# What a STAS/SEC14 domain asks of a minibinder, residue by residue

The target is the STAS/SEC14 domain-containing protein from a Methylocystaceae bacterium.

Target sequence: MIILDTDFAPWEGERPTGRVQFSVYDEQVLKYNISGCVDKTLLDVYGSIHEPALQKIKQNGGSWYALFVFKNVTEVTDEALDAIYHYLTALKEKQLLSQYSALVFPNEITISKDKQLAFIECFNKAGASCKSFDRESVALDWLFSCSLS

Starting binder, 90 residues: SLEEMMKKLEELLEKVRKIANSSSFEARKEIFEKWLMLIEIIFKFKSSGGLSKEEKEEGEKKFEKTEKEILELLEKKYEELKKEEEKKKN

Modelled complex:
Amino acid sequence: MIILDTDFAPWEGERPTGRVQFSVYDEQVLKYNISGCVDKTLLDVYGSIHEPALQKIKQNGGSWYALFVFKNVTEVTDEALDAIYHYLTALKEKQLLSQYSALVFPNEITISKDKQLAFIECFNKAGASCKSFDRESVALDWLFSCSLS
Amino acid sequence: SLEEMMKKLEELLEKVRKIANSSSFEARKEIFEKWLMLIEIIFKFKSSGGLSKEEKEEGEKKFEKTEKEILELLEKKYEELKKEEEKKKN
Repeated sequence: MIILDTDFAPWEGERPTGRVQFSVYDEQVLKYNISGCVDKTLLDVYGSIHEPALQKIKQNGGSWYALFVFKNVTEVTDEALDAIYHYLTALKEKQLLSQYSALVFPNEITISKDKQLAFIECFNKAGASCKSFDRESVALDWLFSCSLS
Repeated sequence: SLEEMMKKLEELLEKVRKIANSSSFEARKEIFEKWLMLIEIIFKFKSSGGLSKEEKEEGEKKFEKTEKEILELLEKKYEELKKEEEKKKN
């Protein structure tokens, strides 16, 4: 069930070409469908709607694991990686960073392995446990195994 | 019910998306602020602590009121866009 989308975010600046859709997948999983160019503009728009939503979830007793699915992602810029790391660090300081995050990079994705690893490292350096997978079903199995711990 | 509210939220999102690109920052901000209220109510209902019967009734009424307010904002914007198109044709 989709609950947020960067396409409807209140934003005055230049619109991003990329997109993030936020879903509640089940009781404890927030799923993020990511597409297009992941640049700093997308991250700024994403943060403007994502953090307020997480605050509402946490204030009402919610806890979650994160599942990031990189559908049709054409690029991840270096500026975006810096922005992601700083945002995740800010979330950690506010106790809004999920303990476990799964990143799904499908086999057909054109993002280099170095950038995929850099993405994973942003989460781990910010204090989340993060792993990547080539299929959503395997990522969900891993998140489920983490919830049993 | 929680299931009904989640379904209504998804349907409402599609309506918001259709107008979002033509909406001013202020219109989008008003919709988003009310949207956060809907999210808050949904997660109150998902809470493991549970809600009393009175709290559930209050939450459902507030959800319906907030949904109606968003729909009214969308209708107002739709009418504004329709008038602008008519002026361009004339």

Every contact and every outcome below is a structure prediction model's opinion of the interface; nothing here was measured in a lab.

## The end of helix 2 and the loop after it

Round 1 makes two replacements in the loop after the binder's helix 2, S48N and G49K. Neither Ser48 nor Gly49 holds a steady contact with the target. Predicted binding is stronger, so both carry forward into the best design so far. The Asn48 side chain now hydrogen-bonds to the backbone of target Asn60, while Lys49 only grazes target Glu27. Nearby, binder Lys46 gains a hydrogen bond to the backbone of target Asp26 and lies against Glu27, and Ser47 meets Gly61. The added polar contacts probably help, though the pair can't be separated.

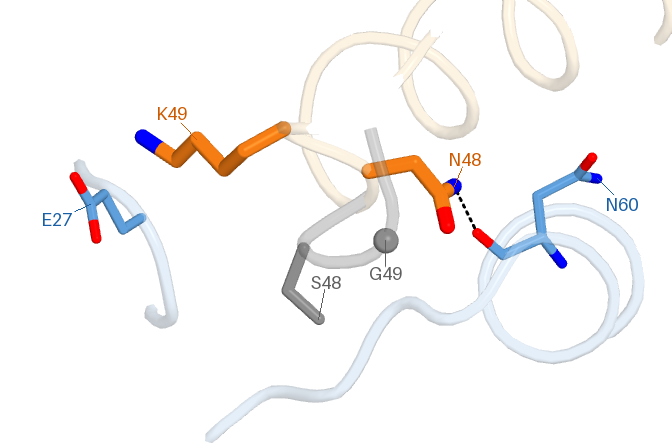
Close-up of S48N and G49K with target residues Glu27 and Asn60; the old side chains are gray, the new ones orange and the target's residues blue. The close-ups each come from a single predicted structure, whose polar contacts are dashed; the text goes by what most predictions agree on, which may be fewer bonds.

## Helix 1 beside Met1 and Phe8

Round 2 tries V16A and R17V on helix 1. Val16 rests on target Phe8; Arg17 forms a salt bridge with target Asp5 but also sits near the like-charged Arg19. Predicted binding is about the same, and the best design so far stays put. Ala16 still reaches Phe8, Val17 touches Asp5, and binder Leu13 picks up Ile3, Leu4 and Asp5. Losing the salt bridge may be offset by losing the repulsion.

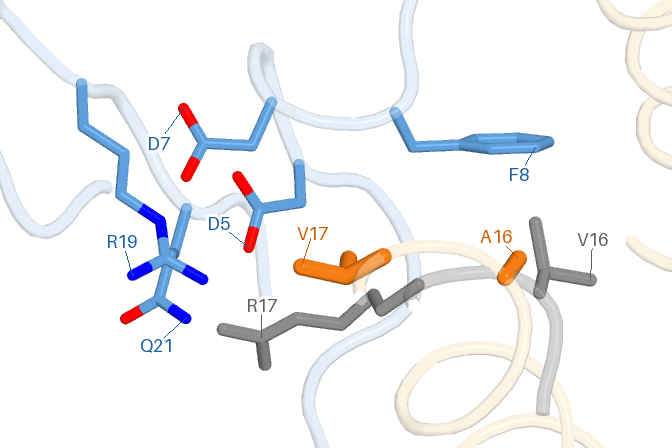
Close-up of V16A and R17V, with target residues Asp5, Asp7, Phe8, Arg19 and Gln21.

Round 3 combines E10Q and R17S on helix 1 with R28L on helix 2. Glu10 touches target Met1, Arg17 has the mixed surroundings just described, and Arg28 lies on target Pro10 with target Arg15 close by. Predicted binding comes out stronger, and all three replacements are kept. Gln10 stays on Met1 and adds a side-chain hydrogen bond to the backbone of Ile2. Ser17 now touches Phe8, Leu28 keeps Pro10, and binder Lys29 joins it there. Removing positive charge near Arg15 and Arg19 is a plausible reason, but no single replacement can claim the gain.

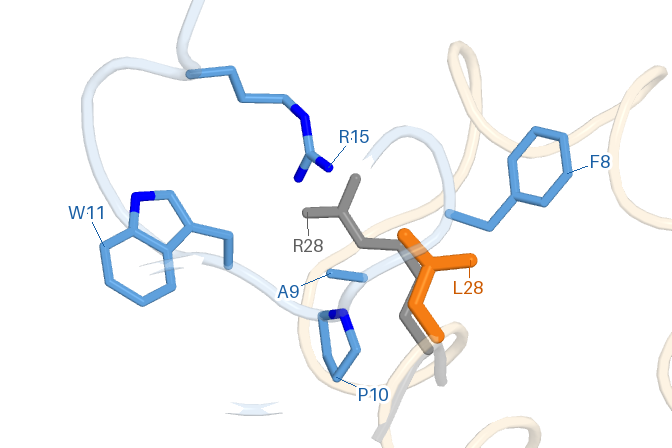
Close-up of R28L, with target residues Phe8, Ala9, Pro10, Trp11 and Arg15.

## The middle of helix 2, with helix 1 alongside

Round 4 brings Q10G, F32L and L36V. Gln10 has its Met1 and Ile2 contacts; on helix 2, Phe32 covers target Leu4, Pro10 and Ile49, and Leu36 covers Pro52, Ala53 and Lys56. Predicted binding is far weaker, and the best design so far is unchanged. The model no longer settles on a placement, so there are no new contacts to read. All three new side chains are smaller, which likely costs buried surface.

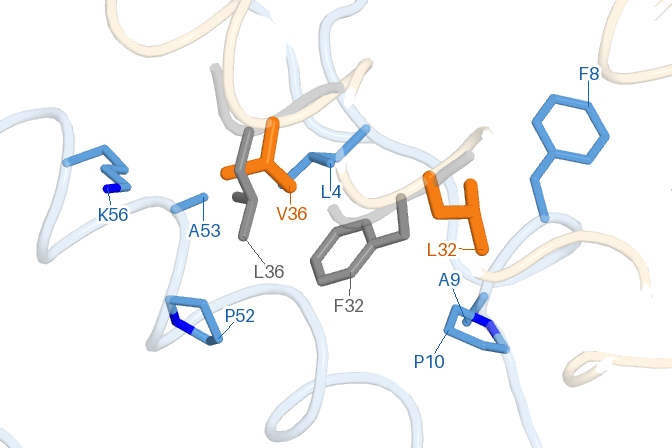
Close-up of F32L and L36V, laid onto the earlier design's pose, with target residues Leu4, Phe8, Ala9, Pro10, Pro52, Ala53 and Lys56.

Round 5 replaces three residues: L12A, L28R and S47R. Leu12 has no steady target contact, Leu28 lies on Pro10, and Ser47, at the end of helix 2, meets Gly61. The result is much weaker predicted binding, and nothing is kept. Arg28 hydrogen-bonds to the backbone of Asp7 and touches Phe8 and Pro10, and Arg47 hydrogen-bonds to the backbone of Glu27. Meanwhile Lys29 leaves Pro10, and Lys46 loses both Asp26 and Glu27. Arg28 again faces the like charge of target Arg15, which may outweigh its new hydrogen bond.

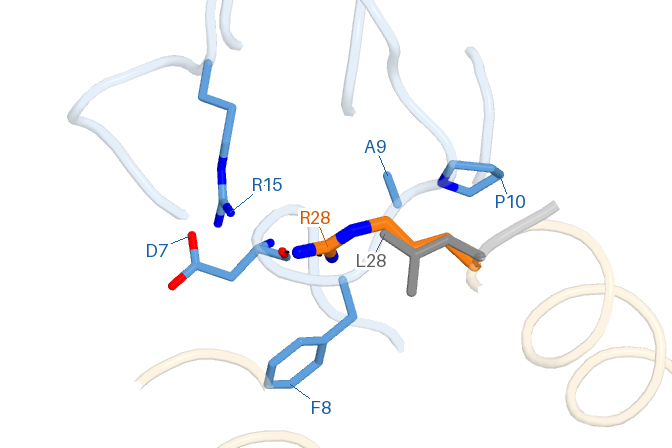
Close-up of L28R, with target residues Asp7, Phe8, Ala9, Pro10 and Arg15.

Round 6 returns to helix 1 with Q10N and L13V. Gln10 holds Met1 and the Ile2 backbone; Leu13 touches Ile2 and Phe8. Predicted binding barely moves, so the best design so far stands. Asn10 keeps both of Gln10's contacts, and Val13 keeps Leu13's while adding Ile3. Each replacement preserves the character of the side chain, which fits the lack of change.

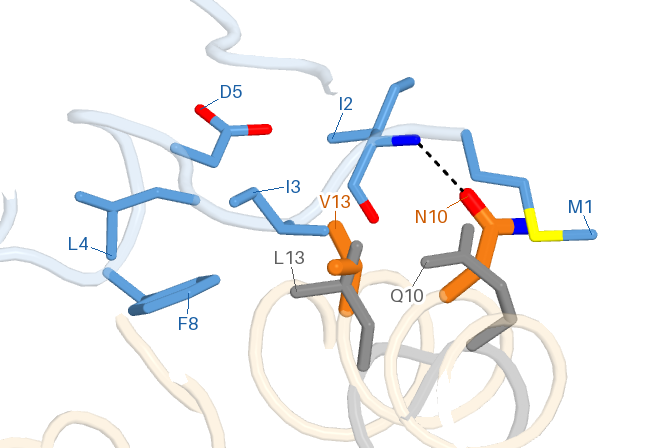
Close-up of Q10N and L13V, with target residues Met1, Ile2, Ile3, Leu4, Asp5 and Phe8.

## From Phe43 back to Phe25

Round 7 tests F43L and K44Y, late in helix 2. Phe43 sits among target Ile3, Val24 and Ile57, and Lys44 lies on Asn60. Predicted binding is far weaker, and both are dropped. Leu43 reaches only Ile57, Tyr44 merely brushes Asn60, and neighboring Leu36 loses Pro52 and Lys56. Leucine is smaller than phenylalanine and probably fills this greasy patch less well.

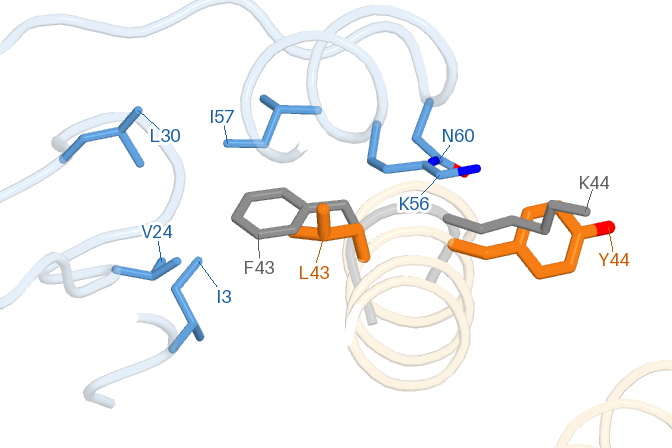
Close-up of F43L and K44Y, with target residues Ile3, Val24, Leu30, Lys56, Ile57 and Asn60.

Round 8 pairs two helix 1 replacements, E4N and N21D, with S47R. Neither Glu4 nor Asn21 has a steady target contact, and Ser47 touches Gly61. Again predicted binding drops by a large margin, and the best design so far remains. Asp21 does form a salt bridge with target Arg15, and Arg47 moves onto Glu27. Yet Leu9 loses Ile3, and Gln10 loses Met1 and its hydrogen bond to Ile2. The contacts don't show which replacement is responsible.

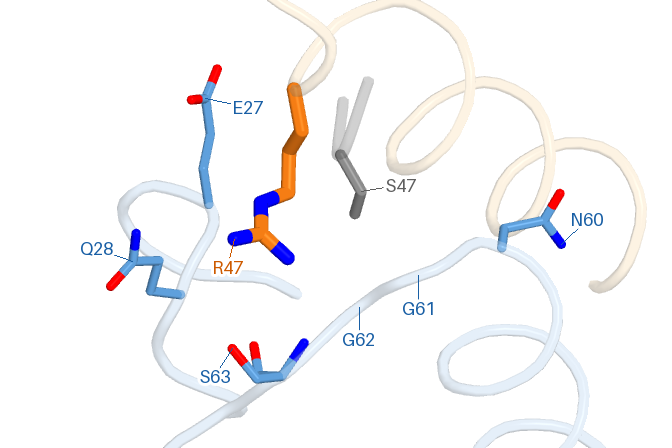
Close-up of S47R, with target residues Glu27, Gln28, Asn60, Gly61, Gly62 and Ser63.

Round 9 offers V16L on helix 1 and F25R near the start of helix 2. Val16 rests on Phe8, while Phe25 touches target Pro10, Trp11 and Glu12. There is no real change in predicted binding, and neither is adopted. Leu16 and Arg25 reach the same target residues as their predecessors. Arginine's long side chain may be enough to maintain that coverage.

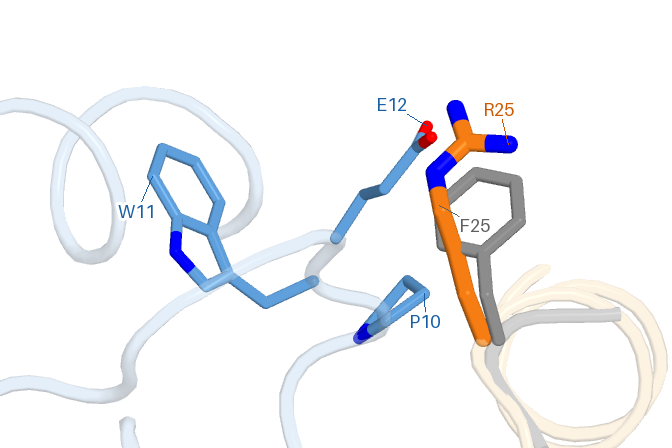
Close-up of F25R, with target residues Pro10, Trp11 and Glu12.

Round 10 puts M6Y on helix 1 together with F25D and F43L on helix 2. Met6 touches Met1; Phe25 and Phe43 have the neighbors already described. Predicted binding is far weaker, and the trio is discarded. Tyr6 keeps Met1, but Asp25 has no steady contact, and Leu43 touches Lys56, Ile57 and Asn60 instead of Ile3 and Val24. Asn48 also loses its hydrogen bond. A short, negative Asp25 is a poor match for a spot near target Glu12, and the smaller Leu43 may add to the loss.

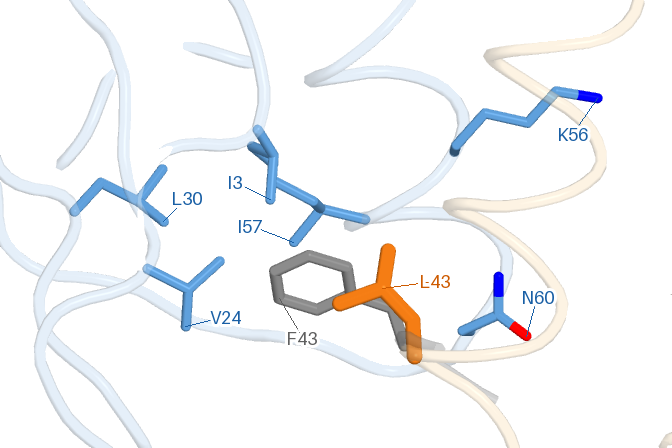
Close-up of F43L, with target residues Ile3, Val24, Leu30, Lys56, Ile57 and Asn60.

## Around Lys56 and the center of helix 2

Round 11 changes E40S and S47H. Glu40, on helix 2, forms a salt bridge with target Lys56 and touches Asn60; Ser47 meets Gly61. Predicted binding is much weaker, and the best design so far holds. No reliable placement emerges, so the new contacts are unknown. Serine carries no charge to answer Lys56, which is one likely factor.

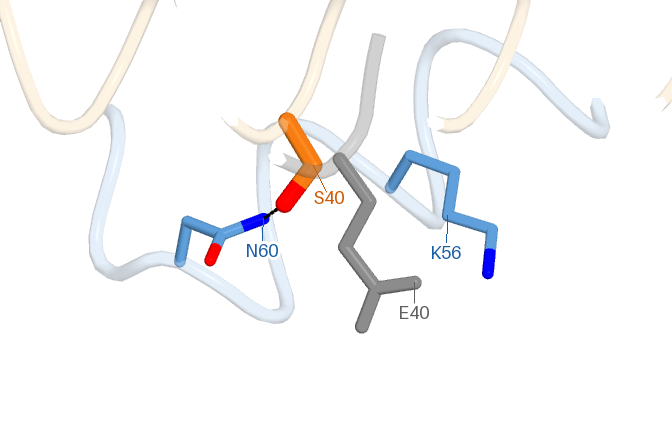
Close-up of E40S, with target residues Lys56 and Asn60.

Round 12 swaps in L36F and E40V. Leu36 covers Pro52, Ala53 and Lys56, beside Glu40 and its salt bridge. Once more predicted binding is far weaker, and neither is kept. Phe36 actually gains Leu4 and Ile49, and Val40 touches Lys56, Ile57 and Asn60. However, the salt bridge is gone, Phe43 leaves Ile3, and Lys46 loses Asp26 and Glu27. Extra hydrophobic contact seems not to make up for the missing negative charge.

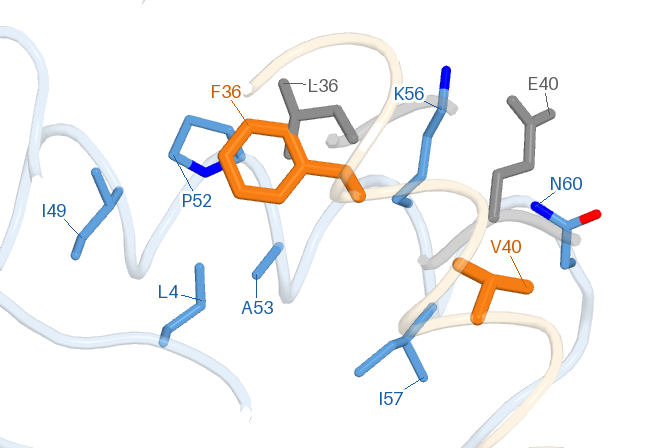
Close-up of L36F and E40V, with target residues Leu4, Ile49, Pro52, Ala53, Lys56, Ile57 and Asn60.

Round 13 joins F32T to E40Y. Phe32 covers Leu4, Pro10 and Ile49; Glu40 pairs with Lys56. This too brings a large loss of predicted binding, and both are rejected. The model finds no dependable pose. Threonine is small and partly polar where the target is hydrophobic, and tyrosine lacks glutamate's charge.

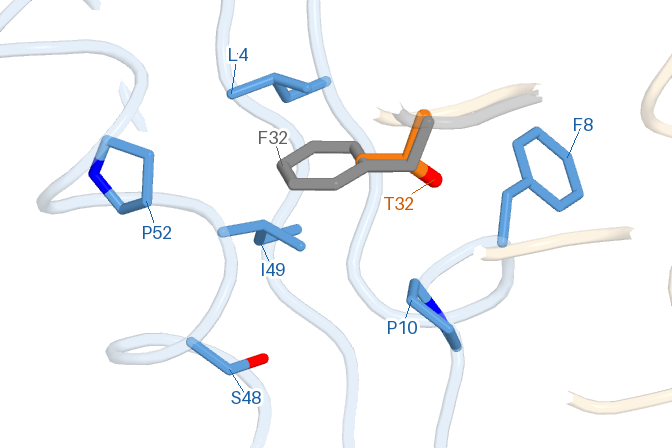
Close-up of F32T, with target residues Leu4, Phe8, Pro10, Ser48, Ile49 and Pro52.

Round 14 sets E26K and W35M on helix 2 beside N48L in the loop. Glu26 sits near the like-charged target Glu12, the Trp35 side chain hydrogen-bonds to the backbone of Ile3, and Asn48 does the same with Asn60. Predicted binding is far weaker, leaving the best design so far in place. Met35 touches Ile3 and Leu4, but Lys26 and Leu48 hold nothing steadily. The loss of two side-chain hydrogen bonds is the likeliest reason.

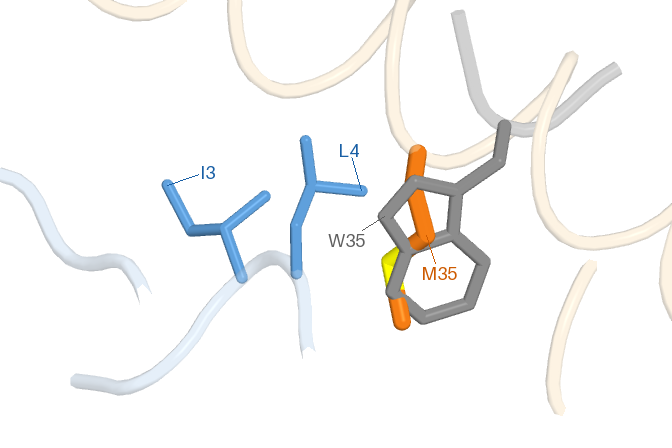
Close-up of W35M, with target residues Ile3 and Leu4.

## Combinations across both helices

Round 15 combines V16A, L28R and S47R. The old residues touch Phe8, Pro10 and Gly61 respectively. Predicted binding is weaker, though not drastically, and none is retained. Ala16 stays on Phe8, Arg28 hydrogen-bonds to the backbone of Ala9 while touching Pro10, and Arg47 hydrogen-bonds to the backbone of Gly61. Leu13 and Ser17 both lose Phe8. Repulsion between Arg28 and target Arg15 may again contribute.

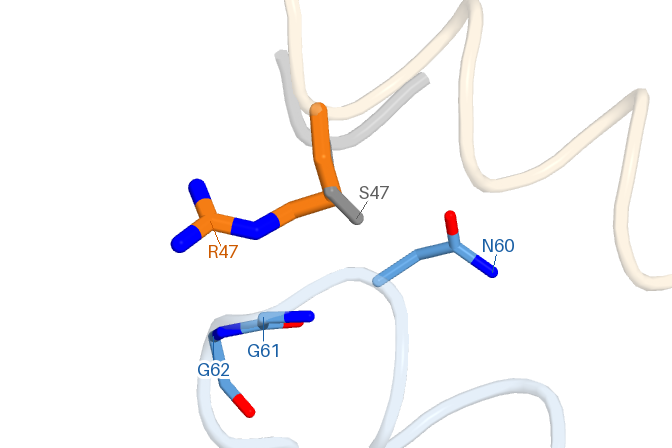
Close-up of S47R, with target residues Asn60, Gly61 and Gly62.

Round 16 stays on helix 1 with Q10L, V16D and A20I. Gln10 holds Met1 and the Ile2 backbone, while Val16 and Ala20 both rest on Phe8. Predicted binding is weaker, and the best design so far survives. The whole pose shifts: Leu10 lands on Asp7 and Phe8, Asp16 has no steady contact, and Ile20 only skims Trp11 and Arg15. A charged aspartate is an unlikely partner for Phe8.

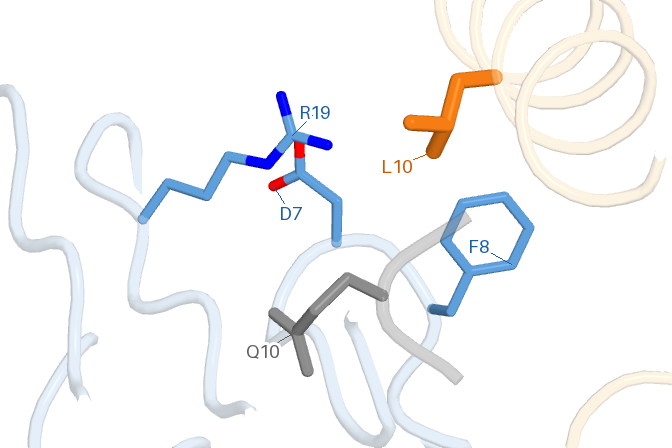
Close-up of Q10L, with the old binder laid onto the new pose and target residues Asp7, Phe8 and Arg19.

Round 17 introduces L28R, F32N and N48S. Leu28 lies on Pro10, Phe32 covers Leu4, Pro10 and Ile49, and Asn48 bonds to the Asn60 backbone. Predicted binding is far weaker, and all three are set aside. Arg28 hydrogen-bonds to the Ala9 backbone near Arg15, Asn32 retains only Pro10, and Ser48 has no steady contact. Polar Asn32 probably suits the hydrophobic surface poorly.

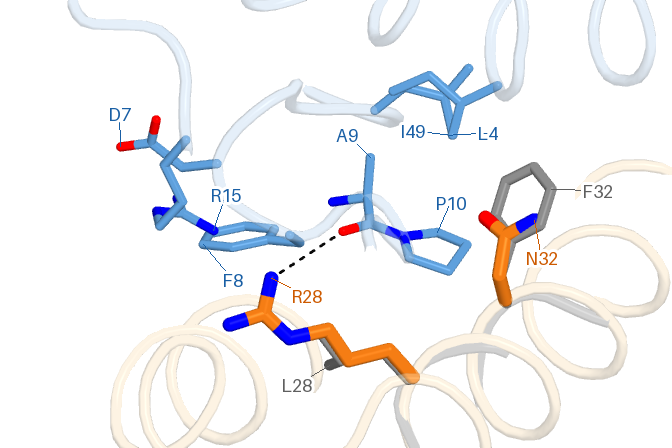
Close-up of L28R and F32N, with target residues Leu4, Asp7, Phe8, Ala9, Pro10, Arg15 and Ile49.

Round 18 tries M6I, K44Y and K46S. Met6 touches Met1, Lys44 lies on Asn60, and Lys46 reaches Val24, Glu27 and the Asp26 backbone. Predicted binding is weaker, so the best design so far is not replaced. Ile6 and Tyr44 keep their contacts, but Ser46 scarcely reaches Glu27, and Phe43 loses Ile3. Serine is shorter than lysine and lacks its positive charge, a likely handicap beside Glu27.

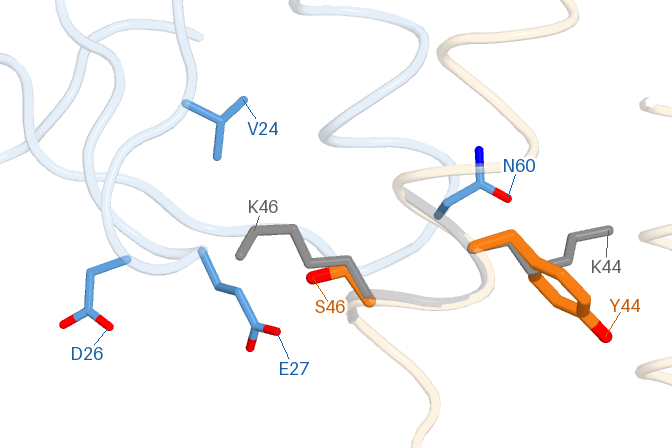
Close-up of K44Y and K46S, with target residues Val24, Asp26, Glu27 and Asn60.

## What this target wants from a binder

The overall best is the design from round 3, which carries E10Q, R17S, R28L, S48N and G49K. Its predicted binding is stronger than the starting design's.

Final sequence: SLEEMMKKLQELLEKVSKIANSSSFEALKEIFEKWLMLIEIIFKFKSNKGLSKEEKEEGEKKFEKTEKEILELLEKKYEELKKEEEKKKN

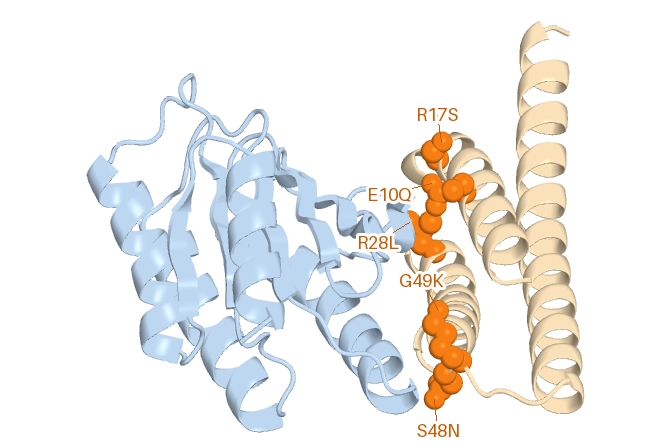
The whole final complex, with the target pale blue, the binder pale orange and the side chains that differ from the start shown as orange spheres.

The predictions favor a hydrophobic helix 2 with well-placed charge. Position 32 wants a large aromatic: Leu, Thr and Asn all appear in far weaker designs. Position 43 also favors Phe over Leu, and position 40 favors Glu, facing Lys56, over Ser, Val or Tyr. Trp35, Leu36 and Lys46 look worth keeping on thinner evidence. All these replacements came with companions, so none is proven decisive alone.

At position 28, keep Leu on Pro10; each return to Arg, near target Arg15, accompanies weaker predicted binding. Arg47 also appears only in weaker designs, but never by itself. Asn48 seems useful for its hydrogen bond to the Asn60 backbone, since Leu and Ser both lose it in weaker combinations.

Helix 1 is more forgiving. Gln or Asn suits position 10, Leu or Val suits position 13, and position 16 accepts Val or Leu, and probably Ala, against Phe8; Asp there is best avoided. Position 25 tolerates Phe or Arg, while Asp, near Glu12, looks risky.